Scientist: An aspartate sits on a strand in the site this nanobody faces. The target is a prealbumin-like fold domain-containing protein from Lactobacillales.

Target sequence: KTGSVVLNKTDGDTGKTLAGAVFDLYKKNGTKIASGLTTDAKGQIKVNDLKPGDYYFVETAAPAGYELNDSKLNFTVELQTTAKVATVSATNAEKTGSVVLNKTDSD

Starting nanobody: QLQLVESGGGLVQAGGSLRLSCTASGSTDEMGWFRQGPGKEREFVASIYTSDGSTYYVDSVKGRFTISRDNAKNTLYLQMNSLKSEDTAVYYCAAIPADGGLGRYHWGKGTRVTVSS

The two are predicted to dock like this:
């Protein structure tokens, strides 16, 4: 019996879907299942054929213009063939731009 | 083992047009383009889904670039109009194979586009 997961990646402030985020996938014991998984145009990574158990994603590269968020994103694949697809949500914060503050401005 | 072969890159003046092509060796759920400019991170450009033909674009290219696919030739196209210097990049074809597995992008070697002013 196997299950699946979908990871949904968005901008943490706007909710915009983010393509191009790169993740590795692990079993809870640290065994790497896959590397280089990249979010698609809908901000999604879909992984099928997972045995029941506990897993986590770790982001290894943020989408262009975003700060890396390498927190472990845990999920569980349930022991059921009709179980719903596991869902993981991930967010990135946009990199802060340069701010030019003129000392002479009165505003 | 999905293979992706790009072509169509080159040198073009600002305001000009280029058409990129990418031929896939097998069935895909999604095909698209990413690009990497000098000193920049790789960014998503555009994609098209096999199931419904839906298309997606990064905001900076909307209205200028058009993605399309010739199913008979298993070939993806990117028509790039009104090119700007910031479009200078290596353009990578990327596709998700229709194999039901990891949903991992496979990548072409890239084709270089240089937009001169």
């Amino acid at each position: 019996k196997t299950g699946s997961v979908v990871l949904n990646k968005t901008d943490g402030d706007t909710g915009k879907t983010l393509a191009g985020a790169v993740f590795d996938l692990y079993k809870k014991n640290g065994t790497k299942i896959a590397s280089g998984l990249t979010t698609d145009a809908k901000g999604q990574i879909k992984v099928n054929d997972l045995k029941p158990g506990d897993y986590y994603f770790v982001e290894t590269a943020a989408p262009a213009g975003y700060e890396l968020n390498d927190s472990k994103l845990n999920f569980t694949v349930e022991l059921q063939t009709t179980a719903k697809v596991a869902t993981v949500s991930a967010t990135n914060a946009e990199k802060t731009g340069s701010v030019v503050l003129n000392k002479t401005d009165s505003d | 083992q999905l293979q992706l072969v790009e072509s169509g890159g080159g040198l073009v003046q600002a305001g000009g047009s280029l058409r990129l092509s990418c031929t896939a060796s097998g069935s895909t759920d999604e095909m698209g383009w990413f690009r990497q400019g000098p000193g920049k991170e790789r960014e998503f450009v555009a994609s098209i889904y096999t199931s419904d033909g839906s298309t997606y674009y990064v905001d900076s290219v909307k209205g200028r670039f058009t993605i399309s696919r010739d199913n008979a030739k298993n070939t993806l196209y990117l028509q790039m109009n009104s090119l700007k210097s910031e479009d200078t990049a290596v353009y990578y074809c990327a596709a998700i194979p229709a194999d039901g597995g990891l949903g991992r992008y496979h990548w072409g070697k890239g084709t270089r586009v240089t937009v001169s002013s």

Numbering runs sequentially along each chain, not by an antibody scheme. What surrounds that aspartate?

Colleague: The structures, and every verdict on whether binding rises, falls or holds, are computed rather than measured. The aspartate, target D40, hydrogen-bonds with binder Y49, while binder Y105 rests against it and target T38. Binder F44 and Y56 flank target A41, and the binder's third loop, CDR3, reaches target A34, S35 and N48. Each candidate is compared with the best design so far, the parent sequence.

Scientist: What do Y to K at position 49 and G to R at position 100 of the binder mean for target engagement?

Colleague: Probably much weaker engagement. In the parent, Y49 bonds to target D40 and leans on K42, and the G100 backbone bonds to target N48. The candidate has no reliable pose. Lysine might pair with D40, but it also brings positive charge near K42 and removes a ring. Either substitution could be responsible, and neither is kept.

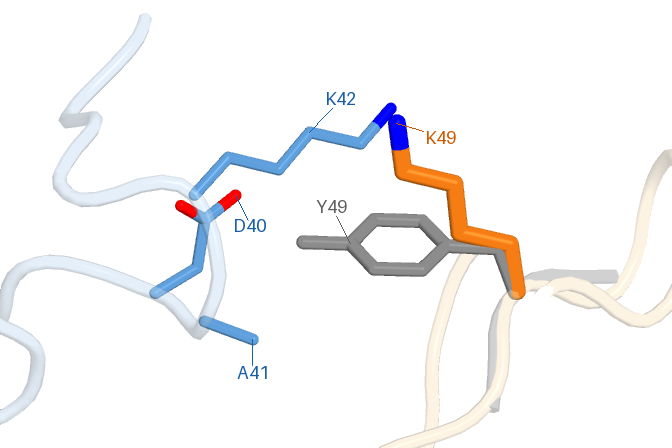
Y to K at position 49, overlaid on the parent's pose near target D40, A41 and K42, with the old side chain gray, the new one orange and target residues blue. Each close-up shows one of several predicted models, with close polar atoms joined by dashes; a bond that most other predictions lack is treated as absent in the text.

Scientist: Are Y to F at position 49 and Y to R at position 105 expected to increase affinity?

Colleague: No, a large decrease is expected, so the parent stays. Phenylalanine lacks the hydroxyl that can bond to target D40, and arginine replaces the ring lying against target T38 and D40. Altering both neighbours of the aspartate may be too disruptive here, but no trustworthy pose confirms that.

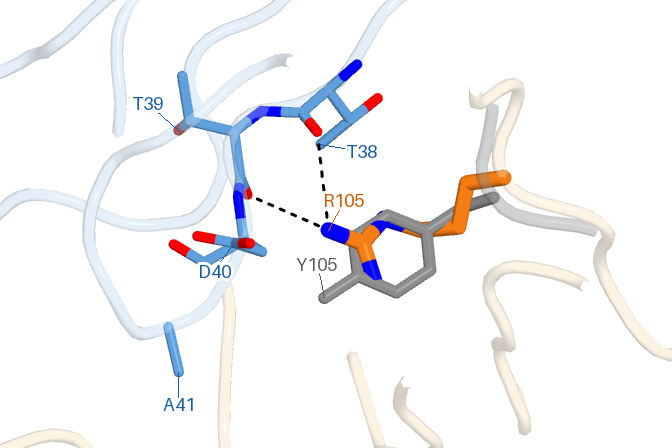
Y to R at position 105, beside target T38, T39, D40 and A41.

Scientist: Does Y to F at position 49, with G to Q at position 103, weaken or strengthen the association?

Colleague: It strengthens it greatly in the prediction, and this becomes the parent sequence. F49 gives up the hydrogen bond but lies against target D40, A41 and K42. Where G103 only grazed target K46, Q103 makes a backbone-to-backbone hydrogen bond with T38, bonds to the backbone of T38, Q44 and K46, and touches I45. Glutamine's amide can both donate and accept hydrogen bonds, which plausibly suits exposed strand backbone.

Elsewhere, binder E30 gains a bond to the target's A41 backbone, binder F34 meets G20 and binder I96 meets D40, while binder G100 loses its bond to N48. The two substitutions arrive together, so neither earns sole credit.

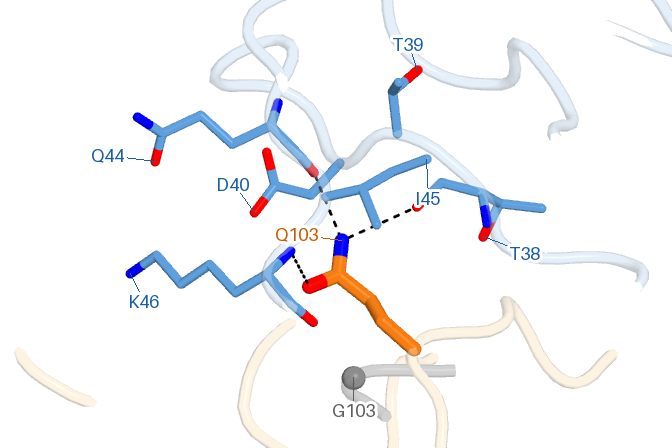
G to Q at position 103, among target T38 to D40 and Q44 to K46.

Scientist: Is a candidate with S to T at position 47 and F to M at position 49 worse at binding than the parent?

Colleague: Yes, it is predicted to be far worse, and it is dropped. S47 only brushes target A41, whereas F49 covers D40 through K42. The new contacts are uncertain, but flexible methionine may replace a flat ring poorly, or threonine's extra methyl may crowd its neighbours.

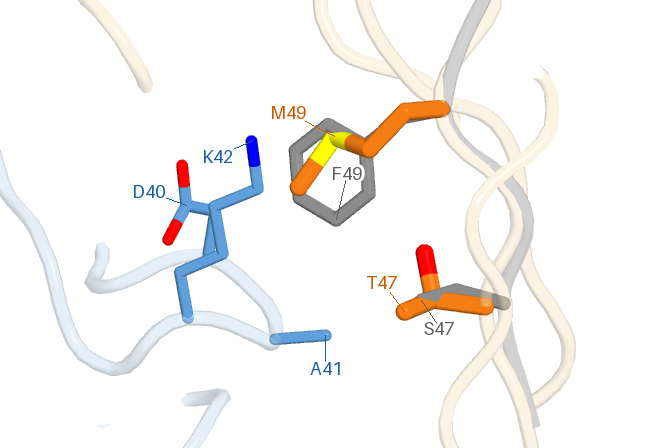
F to M at position 49 and S to T at position 47, overlaid near target D40, A41 and K42.

Scientist: Do E to Y at position 30 and Q to L at position 103 impair binding?

Colleague: Yes, modelled binding is severely impaired, with no dependable pose, so the parent stands. Tyrosine removes E30's like charge near target D40, but may also disturb its bond to the A41 backbone. Leucine's side chain cannot hydrogen-bond to the target backbone as glutamine's can, which is a plausible cost.

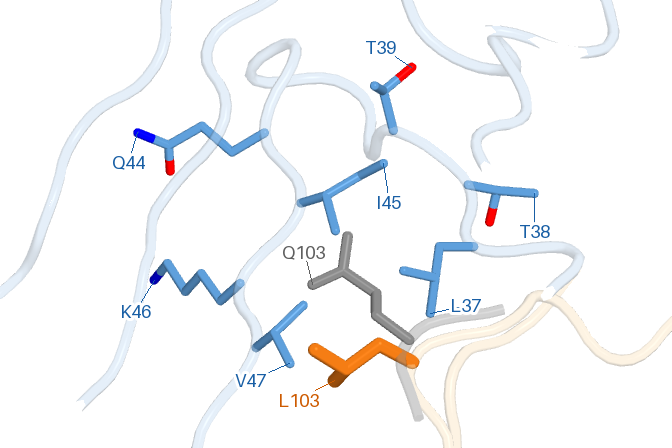
Q to L at position 103, overlaid near target T38 and Q44 to V47.

Scientist: Would L to G at position 102 and Q to G at position 103 tend to improve or spoil binding?

Colleague: They are predicted to spoil it badly and are discarded. L102 rests on target A34 and L37, whereas G102 merely skims K46 and V47. G103 pairs with the backbone of target T38 and K46, but the side-chain bonds are gone. Binder I96 loses target D40, binder Y105 loses its backbone bond to T38, and binder R104 shifts from G36 to L37. Backbone pairing alone seems insufficient, and adjacent glycines may loosen the loop.

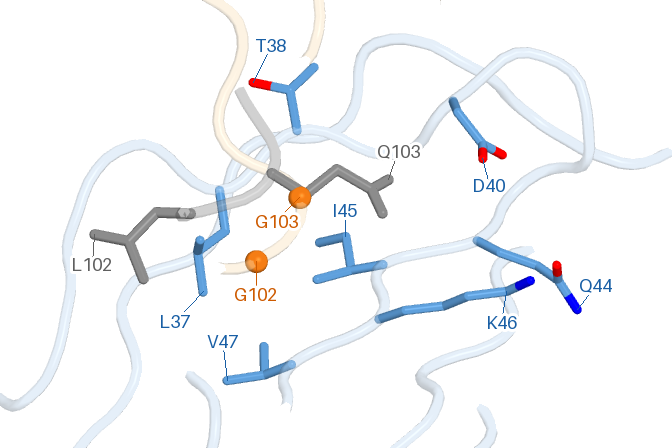
L to G at position 102 and Q to G at position 103, near target L37, T38, K46 and V47.

Scientist: What follows for engagement from D to K at position 29 and Y to R at position 105?

Colleague: Probably stronger engagement, and both enter the parent sequence. Y105 lay against target T38 and D40, with its backbone bonded to T38. R105 touches and hydrogen-bonds to T38 and also bonds to the T39 backbone, while binder E30 settles against D40. Position 29 makes no lasting contact before or after.

Added positive charge may suit the neighbourhood of D40, though no salt bridge to it appears. The same arginine fared badly earlier, alongside D29 and G103, so its value may depend on the surrounding sequence.

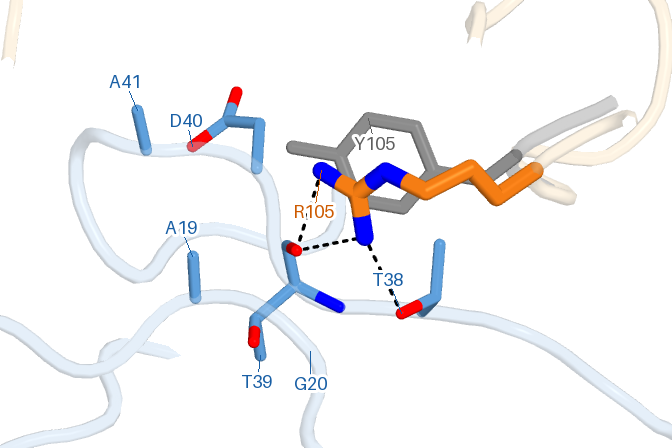
Y to R at position 105, beside target A19, G20 and T38 to A41.

Scientist: Should affinity rise with K to Y at position 29 and L to F at position 102?

Colleague: No, a steep fall is expected, and the parent is retained. The candidate cannot be placed with confidence. K29 has no stable contact to lose, though its charge could matter, and phenylalanine may be too bulky where L102 fits against target A34 and L37.

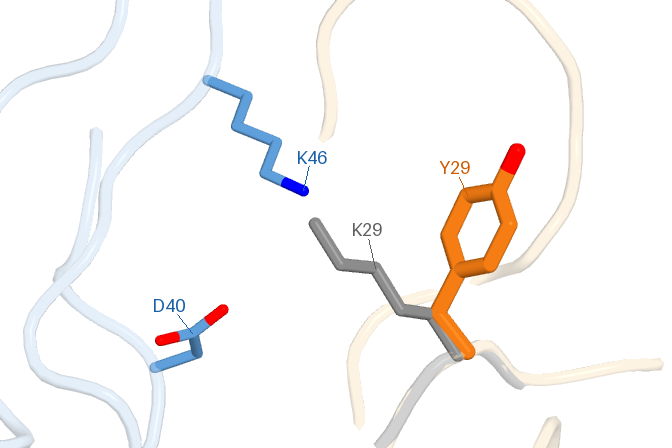
K to Y at position 29, overlaid with target D40 and K46.

Scientist: Is the association stronger or weaker with E to N at position 30 and R to N at position 104?

Colleague: Much weaker, as computed, so neither is adopted. E30 bonds to the backbone of target A41, and R104 to that of S35. Asparagine is shorter than both and may not reach, although there is no settled pose to show it.

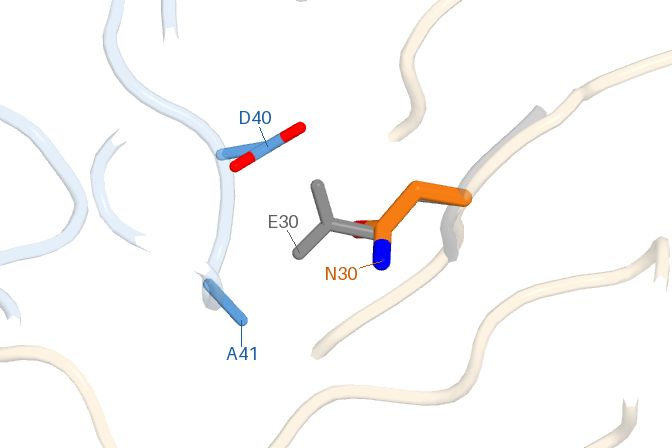
E to N at position 30, overlaid near target D40 and A41.

Scientist: With F to Y at position 49 and Q to G at position 103, is binding worse than the parent's?

Colleague: Yes, far worse in the prediction, and the parent holds. Restoring these starting residues puts a hydroxyl back on the ring facing target D40 and removes the amide facing T38, Q44 and K46. No convincing pose remains, which supports the value of F49 and Q103 as a pair.

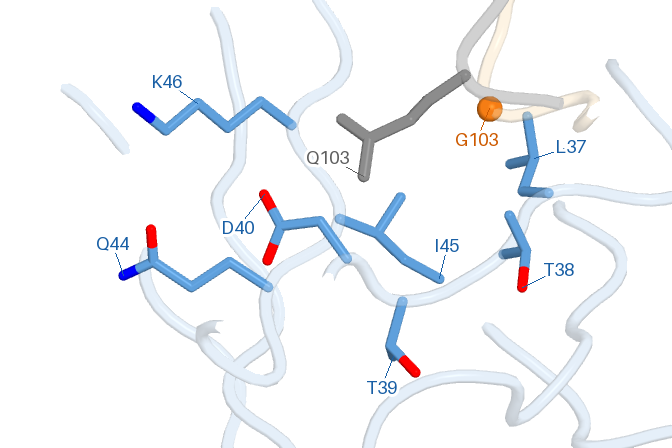
Q to G at position 103, overlaid near target T38, Q44, I45 and K46.

Scientist: Does binding suffer with F to Q at position 49 and Q to L at position 103?

Colleague: Yes, it is predicted to suffer heavily, so both are set aside. A polar side chain replaces the ring over target D40 through K42, and a nonpolar one replaces the amide bonded to target backbone. The arrangement is unresolved, but each may be mismatched to its surface.

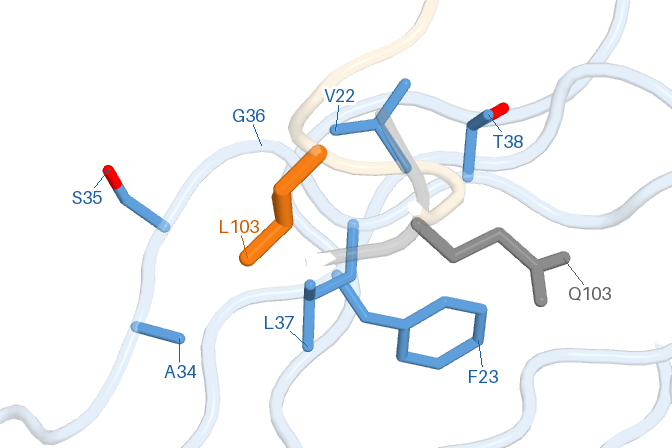
Q to L at position 103, overlaid with target V22, F23 and A34 to T38.

Scientist: Do E to Y at position 30 and F to G at position 49 tend to help or harm binding?

Colleague: They harm modelled binding greatly, leaving the parent unchanged. Both original residues touch target D40 and A41. Glycine removes the ring entirely, and a tyrosine at position 30 apparently cannot compensate, though its contacts cannot be assigned.

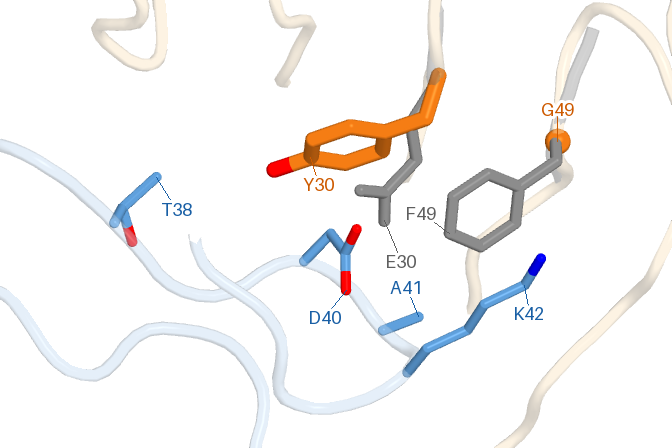
E to Y at position 30 and F to G at position 49, overlaid near target T38 and D40 to K42.

Scientist: How would engagement respond to R to Y at position 104 and R to Q at position 105?

Colleague: It would probably be much weaker, so the arginines stay. R104 bonds to the backbone of target S35, and R105 to T38 and the T39 backbone. No firm pose emerges, and lost reach or lost positive charge could each contribute.

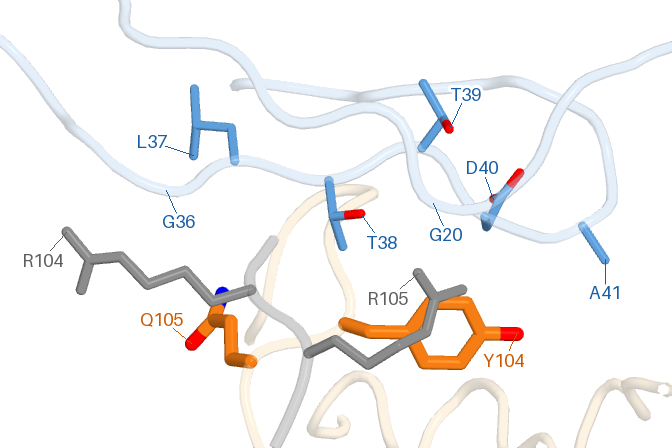
R to Y at position 104 and R to Q at position 105, overlaid along target G36 to A41.

Scientist: Is higher affinity expected from Y to D at position 56 and R to Y at position 104?

Colleague: No, far lower affinity is expected, and neither carries forward. Y56 lies against target A41 and K42. Aspartate could attract that lysine but offers much less surface, and replacing R104 risks its bond to target S35. Without a credible pose, these remain inferences.

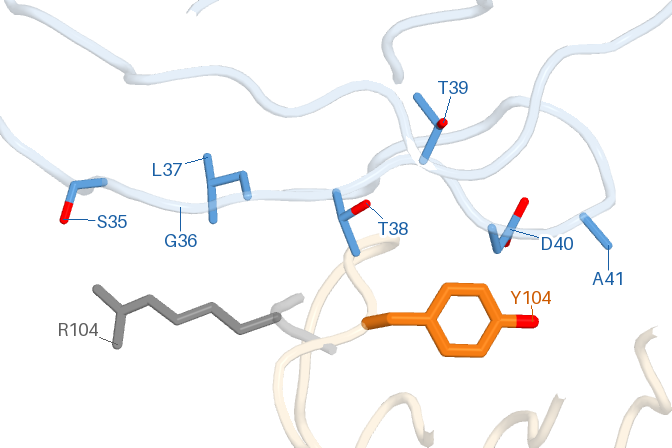
R to Y at position 104, overlaid along target S35 to A41.

Scientist: Do F to Q at position 49 and R to D at position 104 loosen or tighten the association?

Colleague: They loosen the predicted association sharply, and the parent remains. The ring over target D40 through K42 disappears, and a short acid replaces the long base reaching target S35. Either could explain why the binder finds no clear placement.

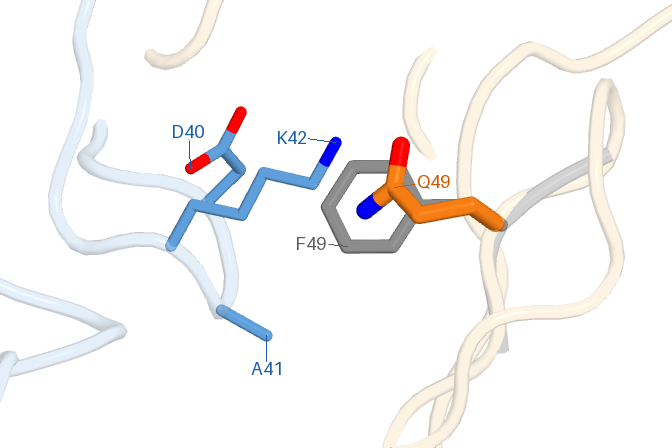
F to Q at position 49, overlaid near target D40, A41 and K42.

Scientist: Is the candidate with F to Y at position 49 and R to Y at position 105 a poorer binder than the parent?

Colleague: Yes, it is computed to be far poorer and is not kept. Y49 still touches target D40 and K42, and adds hydrogen bonds to D40 and the backbone of A41 and K42. Y105 rests on D40 and bonds through its backbone to T38, but lacks arginine's bond to T39. These contacts do not readily explain so large a drop, and they show that new hydrogen bonds need not mean a better design.

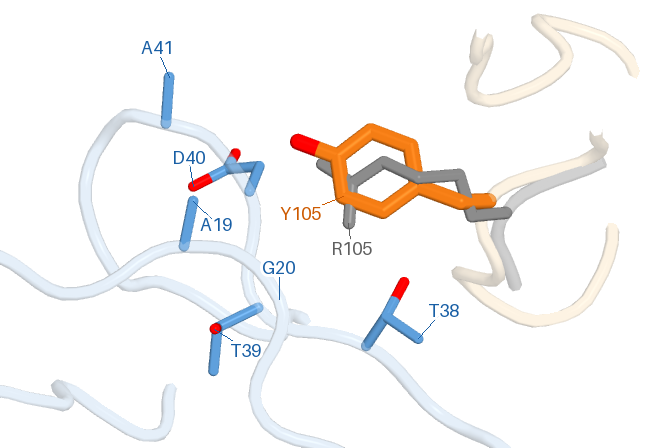
R to Y at position 105, beside target A19, G20 and T38 to A41.

Scientist: Would S to F at position 47 and R to Q at position 104 impair binding?

Colleague: Yes, a severe loss is predicted, so the parent continues. Small S47 scarcely reaches target A41, and there may be no room for a ring. Glutamine is shorter than arginine and uncharged, so it may miss target S35. The pose is too uncertain to tell.

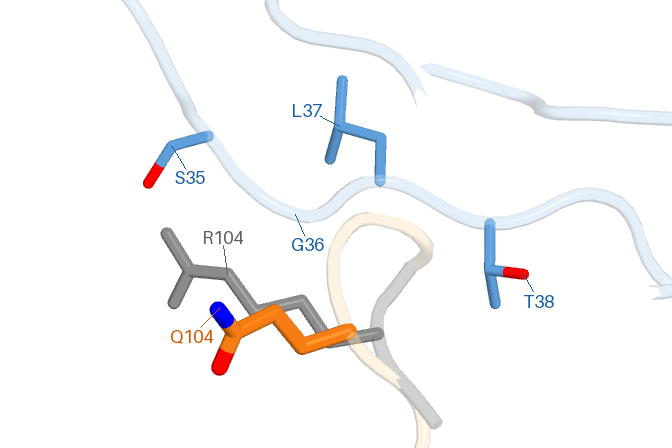
R to Q at position 104, overlaid along target S35 to T38.

Scientist: Do S to R at position 47 and R to Y at position 105 tend to improve binding or spoil it?

Colleague: They are expected to spoil it considerably, and both are rejected. Arginine may crowd the spot near target A41, while tyrosine probably forfeits R105's bond to the T39 backbone. No well-defined complex separates these possibilities.

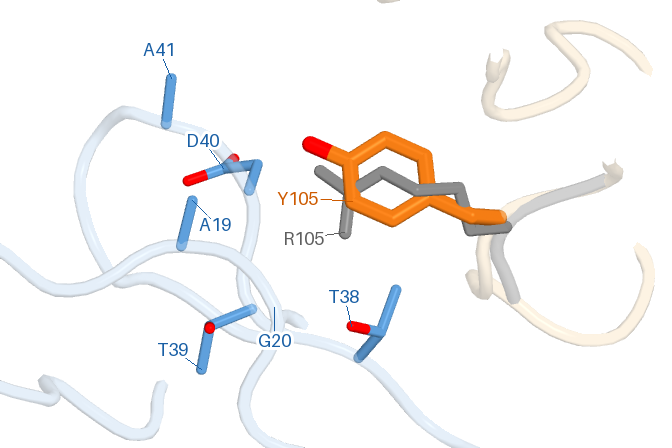
R to Y at position 105, overlaid near target A19, G20 and T38 to A41.

Scientist: What is the consequence for engagement of E to S at position 30 and Q to D at position 103?

Colleague: Probably much weaker engagement, so the parent is kept. Serine removes the like charge beside target D40 but may not reach the A41 backbone. Aspartate is shorter than glutamine and lacks its side-chain donor, so it may suit the backbone of target T38, Q44 and K46 poorly. The new contacts are undetermined.

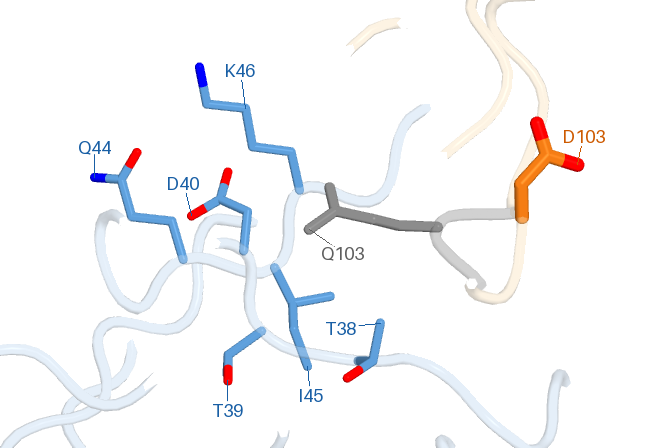
Q to D at position 103, overlaid near target T38 to D40 and Q44 to K46.

Scientist: Which design comes out best overall?

Colleague: The one carrying D to K at position 29, Y to F at position 49, G to Q at position 103 and Y to R at position 105. It is predicted to bind far better than the start, with a confidently modelled interface.

Final sequence: QLQLVESGGGLVQAGGSLRLSCTASGSTKEMGWFRQGPGKEREFVASIFTSDGSTYYVDSVKGRFTISRDNAKNTLYLQMNSLKSEDTAVYYCAAIPADGGLQRRHWGKGTRVTVSS

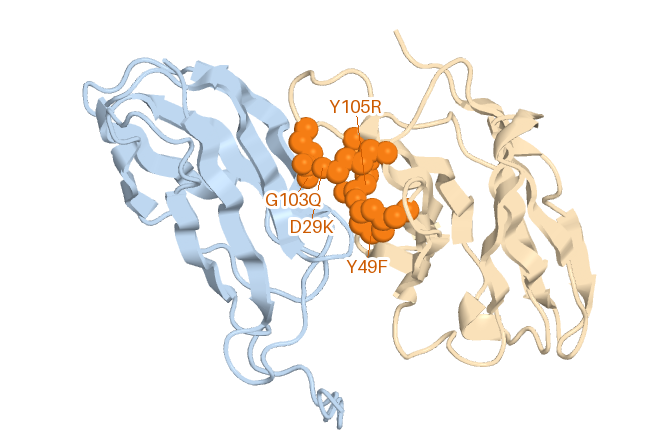
The whole final complex, with the target pale blue, the binder pale orange and side chains that differ from the start as orange spheres.

Scientist: So what does this target want from a binder?

Colleague: The predictions favor nonpolar and aromatic cover around target D40 through K42, supplied by binder F49, Y56, F44 and I96, together with long polar side chains that reach target backbone. Binder Q103 serves T38, Q44 and K46, R104 serves S35, R105 serves T39, and E30 serves A41 despite its charge near D40. Binder L102 adds an aliphatic fit against target A34 and L37, binder F34 rests on G20, and binder E41 forms a salt bridge with target K95.

They disfavor candidates that lose the rings at positions 49 or 56, enlarge S47, put glycine or phenylalanine at position 102, or replace E30, Q103 or the arginines at 104 and 105. Every candidate changes two residues, so those cautions apply most firmly to the pairs tried.